A binder for this site on the flagellar protein FlgN, from Nitrobacteraceae, had to suit two kinds of chemistry at once. The target's helices exposed a greasy stretch of leucine, isoleucine, methionine and phenylalanine, bordered by acidic and basic side chains that are costly to bury without a partner.

Target sequence: MSDQADLEKKAIEALLHYRKALATVESLEQAEASARRAMTGMLPDLERAILEDCALSVKDNLFQTGLAAVSRSNEAWDALSKATTRLEVARQALVALEQQPGYIPGVSKVAA

Starting minibinder, 68 residues: SSNLSPKEEEEAKKKRLGKKIEIFLKNLKDPKVIARIGYFLGGDPKALDAFIKKATKMKNIVLEEIKQ

The two are predicted to dock like this:
């Protein structure tokens, strides 16, 4: 098997791994940001409920929503730490291929 | 209906709400959560402090309501 064909296969596999790792990081960033907005947005909703003298059950639901949002944010943040590490490993694999004879143009630009 | 009288059921609801308020503020003050809120507020320590003070004020208002 030629070195050129082997490098092309490795480059395609590394690119697919990188794109998947990037999509995972982006999805987790969106999930964490959404949960964080729900957590912080609970305060204006609670303030309105207090000013409007809403039932305690309304205020209870707001605190429950806030607690659920904190949990989702923490879970997404912990997963994001691991996903970011995997993304960096995938990026490094693409950079390493860029340095070999027979490098396929344009692969590093997708990773960068 | 439950095994609790209406008054006992209402007191149980207030106790659960008080616990949720305490847990929420504890989680809000967690260093990891504080850092993420600070990032959301643009890294402004005055904005973060104001946010925490507002949450504490609202907690005190609801806790006082529970006593009634």
């Amino acid at each position: 098997m030629s070195d050129q064909a082997d490098l092309e296969k490795k480059a395609i596999e590394a690119l697919l791994h990188y794109r998947k790792a990037l999509a995972t990081v982006e999805s987790l960033e969106q999930a964490e940001a959404s949960a964080r907005r729900a957590m912080t947005g609970m305060l204006p909703d609670l303030e309105r409920a207090i000013l409007e003298d809403c039932a305690l059950s309304v205020k209870d639901n707001l605190f429950q929503t806030g607690l659920a949002a904190v949990s989702r944010s923490n879970e997404a943040w912990d997963a994001l730490s691991k996903a970011t590490t995997r993304l960096e490993v995938a990026r490094q694999a693409l950079v390493a291929l860029e340095q070999q004879p027979g490098y396929i143009p344009g692969v590093s630009k997708v990773a960068a | 209906s439950s095994n609790l009288s209406p008054k006992e059921e209402e007191e149980a609801k207030k106790k659960r709400l008080g616990k949720k308020i305490e847990i929420f503020l504890k989680n809000l003050k967690d260093p990891k959560v504080i850092a993420r809120i600070g990032y959301f507020l643009g890294g402004d320590p005055k904005a973060l402090d104001a946010f925490i003070k507002k949450a504490t004020k609202m907690k005190n208002i609801v806790l006082e309501e529970i006593k009634q």

Each candidate added mutations to the working design, the best sequence up to that point, and was compared with it. All structures and binding effects here are computed estimates that would need confirming by experiment.

Introducing I23V together with E65D, written here as I23->V and E65->D, lowered the binder's predicted affinity. I23 in helix 1 had rested on target L67, while E65 in helix 3 had formed a salt bridge with target K59. Shortening both may have put those partners out of reach, but no reliable structure emerged to show it.

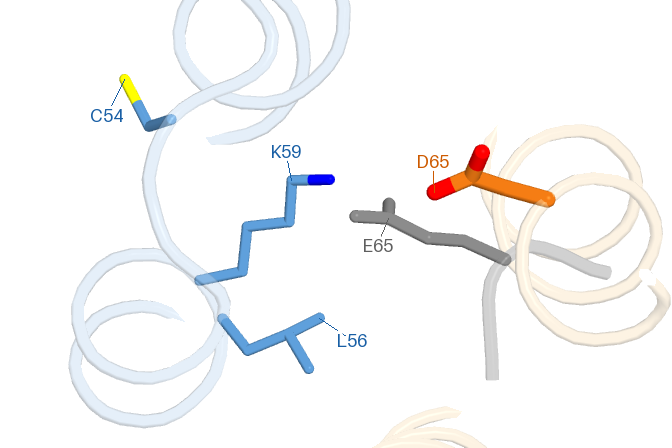
E65->D near target L56 and K59, with the old side chain gray, the new one orange and target residues blue. In every panel, a dashed line is a polar contact in that particular model; the text goes by what most predictions agree on, which may be fewer bonds.

For K13->L with M58->L, the computed verdict was strongly stabilizing for binding. K13 in helix 1 had lacked a steady partner, whereas leucine lay against target L56, S57 and D60. In helix 3, L58 kept the methionine's contacts with target L43, L46, E47 and I50. Extra nonpolar burial at 13 or a less flexible side chain at 58 could have helped, and both were carried forward.

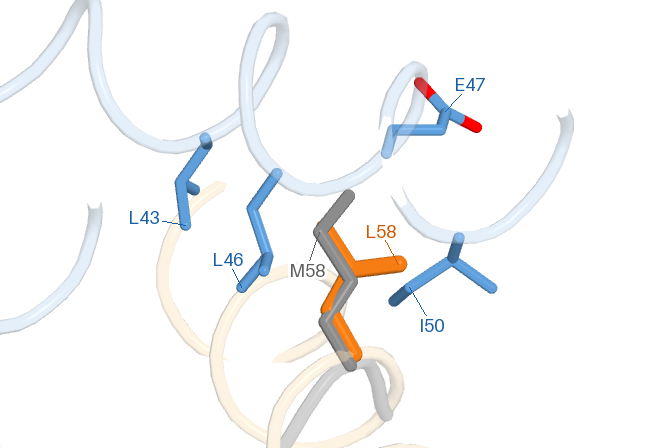
M58->L among target L43, L46, E47 and I50.

The predicted effect of I61->V and V62->A was strongly unfavorable. In helix 3, V61 still reached target I50, but A62 lost that residue and only grazed target F63. Trimming these side chains probably left the hydrophobic interface underfilled.

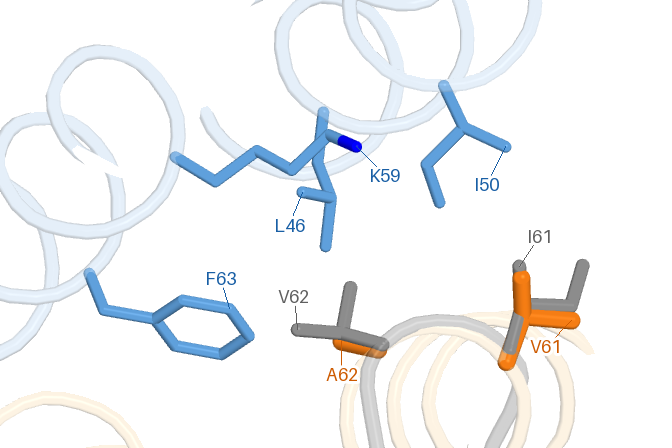
V62->A and I61->V beside target L46, I50, K59 and F63.

L17->M, F24->Y and E65->R left the modelled hold on the target much looser. In helix 1, L17 had touched target D60 and F63, and F24 had covered target M42 and F63. Arginine at 65 would have faced target K59 with a like charge, a plausible penalty, though the binder could not be placed with confidence.

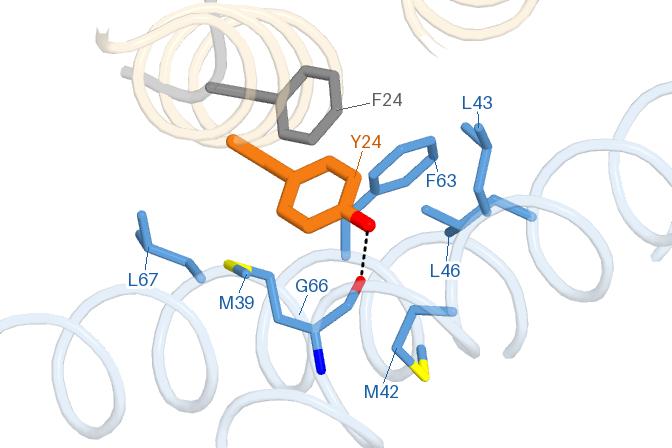
F24->Y amid target residues including M42, F63 and L67.

With K20->M, F51->W and L58->F, the binder was expected to grip far worse. The first mutation removed helix 1's salt bridge to target D60, and the others enlarged helix 3 residues already seated against target L43. Lost charge pairing and crowding were both possible, with no dependable structure to separate them.

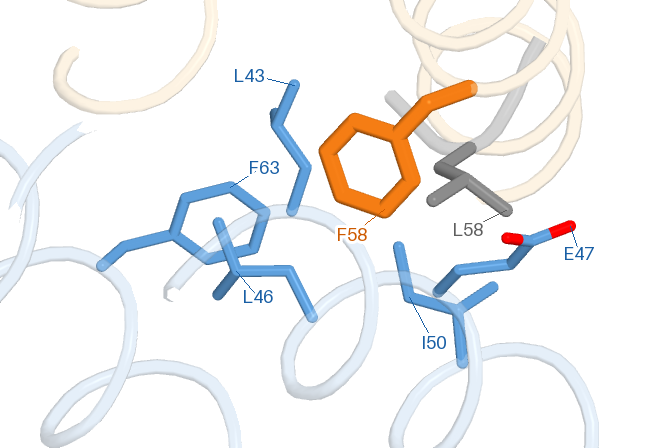
L58->F near target L43, L46, E47, I50 and F63.

Introducing Y39->K and K59->A raised predicted affinity, and both joined the working design. In helix 2, Y39 had only brushed target R36, while lysine lay against it despite their like charges. In helix 3, the binder's K59 had made no lasting contact, but alanine met target F63. Closer packing at either spot may have outweighed the repulsion.

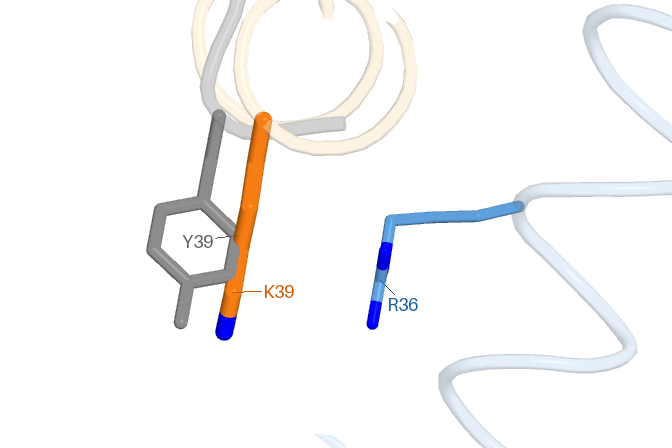
Y39->K next to target R36.

The computed verdict on E10->L with R36->Q was neutral, and neither was kept. L10 in helix 1 made only a glancing new contact with target L56. In helix 2, glutamine preserved the arginine's hydrogen bond to target N74 and its contact with W77, and added a hydrogen bond to target S73. Binder K32 also paired with target D78, perhaps offsetting the lost arginine.

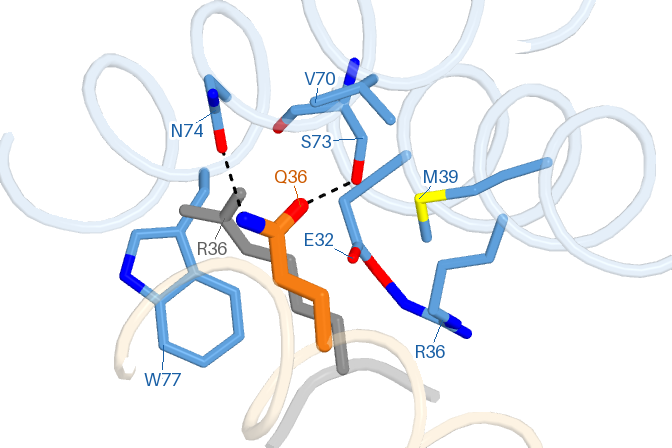
Binder R36->Q near target S73, N74 and W77.

L17->R with R36->K had a strongly unfavorable predicted effect. Position 17 traded its nonpolar contacts with target L56 and F63 for a salt bridge to D60, and K36 retained only target N74. The binder shifted, and its L13 came off the target. The new ion pair apparently could not repay the lost packing.

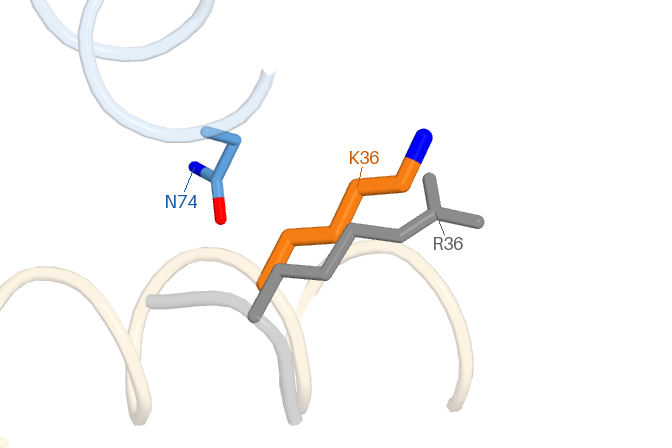
Binder R36->K by target N74, with the old binder laid onto the new pose.

L17->F and R36->K left the modelled hold much looser. The ring kept the leucine's partners and added target K59, but nearby binder K20 lost packing against target D60 and Q64. K36 gave up the arginine's contacts apart from a faint one with target N74. The larger ring may have disturbed the seating of helix 1, although neither mutation was tested alone.

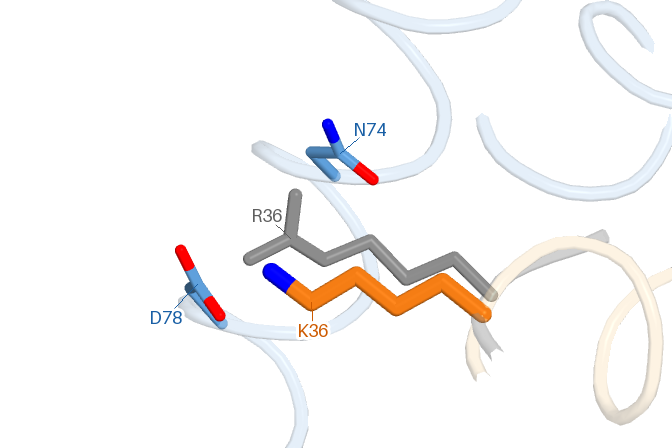
Binder R36->K near target N74 and D78, with the old binder overlaid on the new pose.

With R36->Q and K54->T, the predicted grip was about the same, so the working design stood. Glutamine again formed hydrogen bonds to target S73 and N74. In helix 3, threonine stayed against target L43 but lost the lysine's salt bridge to target E47, suggesting that this pair was dispensable here.

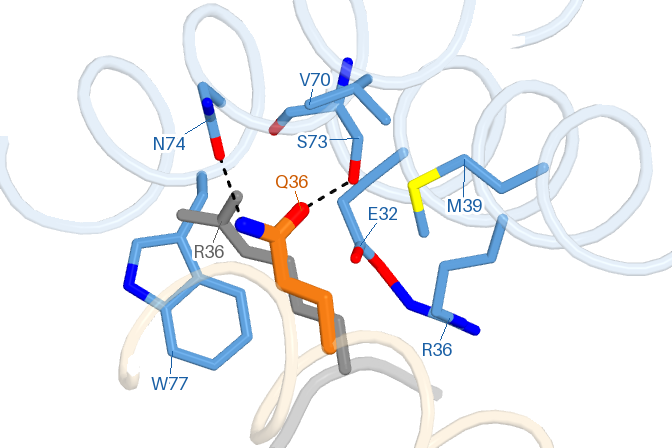
Binder R36->Q among target residues including S73, N74 and W77.

Introducing K20->R, F24->L and R36->T lowered predicted affinity. R20 maintained the salt bridge to target D60 but left F63, and L24 exchanged target M42 for L67. The short threonine touched only target R36, abandoning S73, N74 and W77. Reduced coverage at 24 and 36 was a plausible cause.

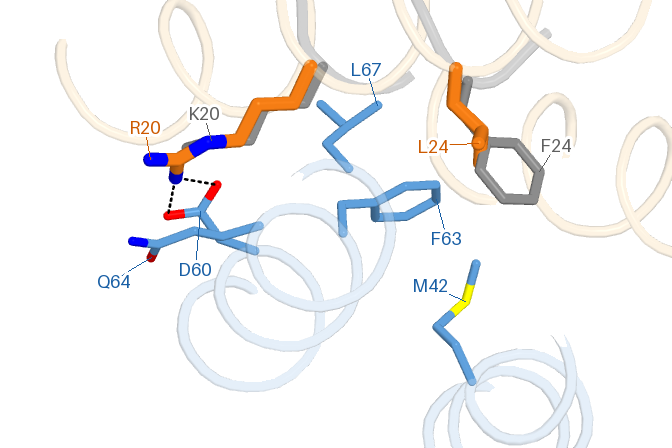
K20->R and F24->L beside target M42, D60, F63, Q64 and L67.

For F24->Y with K39->L, the computed verdict was neutral, and the pair was set aside. Tyrosine kept the ring on target M42 and F63 and reached L67, while leucine stayed on target R36 without the like charge. This suggested that tyrosine alone did not explain the earlier drop with L17->M and E65->R.

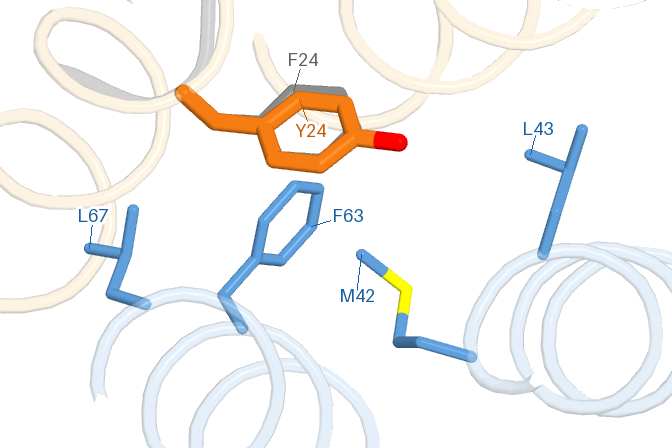
F24->Y against target M42, L43, F63 and L67.

The predicted effect of I21->H and I23->Y was strongly unfavorable. These helix 1 isoleucines had contacted target F63 and L67, respectively. More polar rings probably suited that greasy surface poorly, but the resulting complex was too uncertain to reveal new contacts.

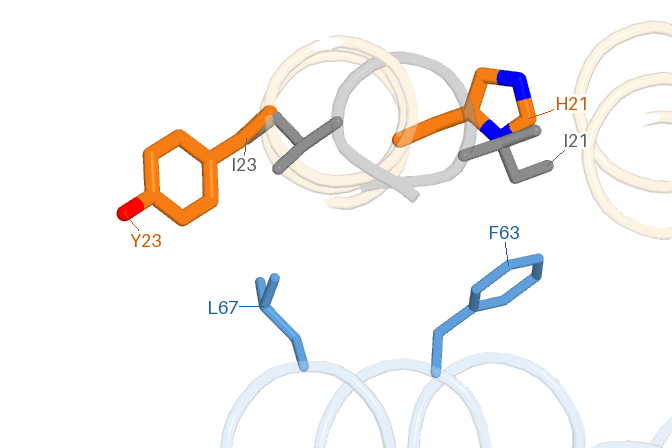
I21->H and I23->Y near target F63 and L67.

L17->R, A55->W and V62->H left the modelled hold far looser. L17 and V62 had both met target F63, and the small A55 in helix 3 had sat against target L43. No trustworthy arrangement was found, possibly because charge, bulk and polarity entered the nonpolar center together.

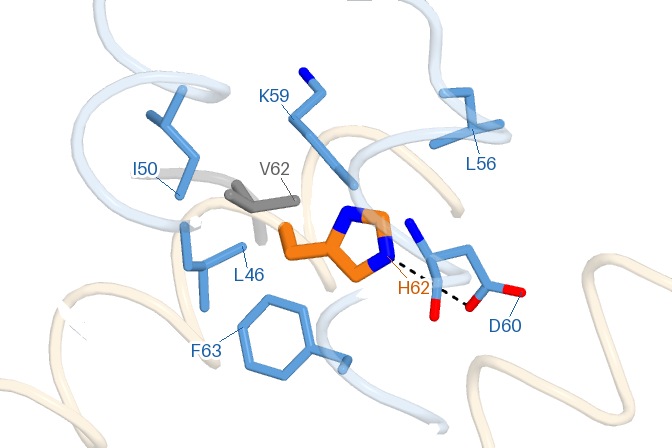
V62->H amid target residues including I50, K59 and F63.

With R36->K, F51->Y and E64->K, the binder was expected to grip about the same, and none was retained. This time K36 preserved the hydrogen bond to target N74 and the arginine's other contacts, pointing toward position 17 in the two earlier K36 candidates. Y51 kept its packing and added hydrogen bonds to the backbone of target M39 and T40. Position 64 in helix 3 had no steady partner either way.

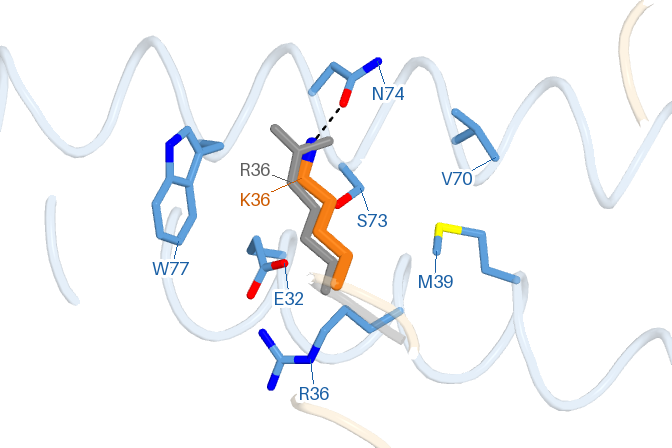
Binder R36->K near target R36, S73, N74 and W77.

Introducing K20->R, R36->M and F40->E raised predicted affinity, and all three were carried forward. R20 kept the bridge to target D60 and gained a hydrogen bond to Q64. M36 left target N74 and W77 but picked up the nonpolar M39. In helix 2, E40 covered target R36, R37 and T40 as phenylalanine had, while adding a salt bridge to target R36. Removing a positive charge and adding a negative one plausibly suited this basic patch, though no single mutation could be credited.

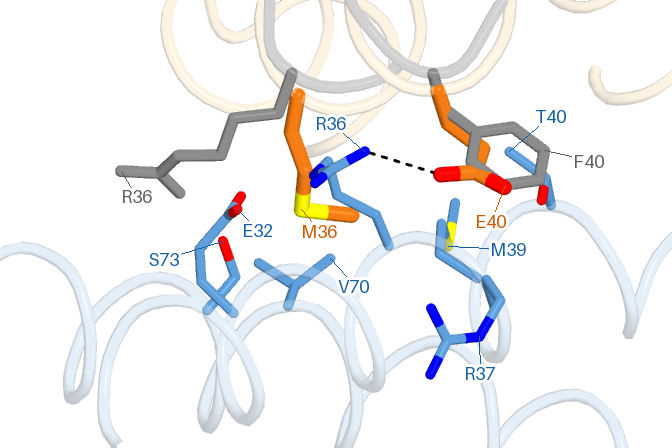
Binder R36->M and F40->E beside target R36, R37, M39, T40 and S73.

The computed verdict on E40->W with A55->W was destabilizing for binding. W40 gained a hydrogen bond to target E32 but gave up the salt bridge to target R36. W55 spread beyond target L43 to M42 and L46, while binder R20 lost its hydrogen bond to target Q64 and binder V33 left target V70. The large rings may have bought local contact at the expense of overall fit.

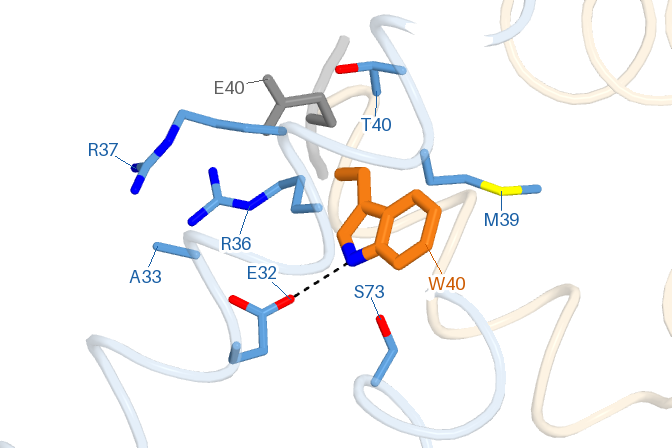
E40->W near target E32, R36, M39, T40 and S73.

The best design therefore carried K13->L, K20->R, R36->M, Y39->K, F40->E, M58->L and K59->A. It had a confidently modelled interface and was predicted to bind far better than the start.

Final sequence: SSNLSPKEEEEALKKRLGKRIEIFLKNLKDPKVIAMIGKELGGDPKALDAFIKKATKLANIVLEEIKQ

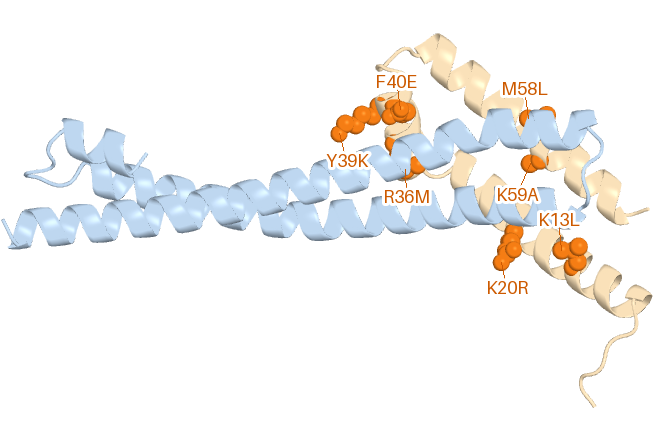
The whole final complex, with the target pale blue, the binder pale orange and side chains that differ from the start as orange spheres.

The predictions favored a closely fitted nonpolar center. Binder L13, L17, I21, I23 and an aromatic ring at 24 covered the target around L56, F63 and L67, while binder F51, L58, I61 and V62 lined the target stretch from T40 to I50, with small alanines at 55 and 59. At the rim, they favored complementary charges: arginine or lysine at 20 for target D60, glutamate at 40 for target R36, and glutamate at 65 for target K59. Binder position 36 accepted several long side chains, with methionine in the best design.

The changes to avoid, all judged in combination with others, were arginine or a ring at 17, polar rings at 21, 23 and 62, trimming at 61 and 62, large aromatics at 55 and 58, and shortening the acid at 65 or reversing its charge.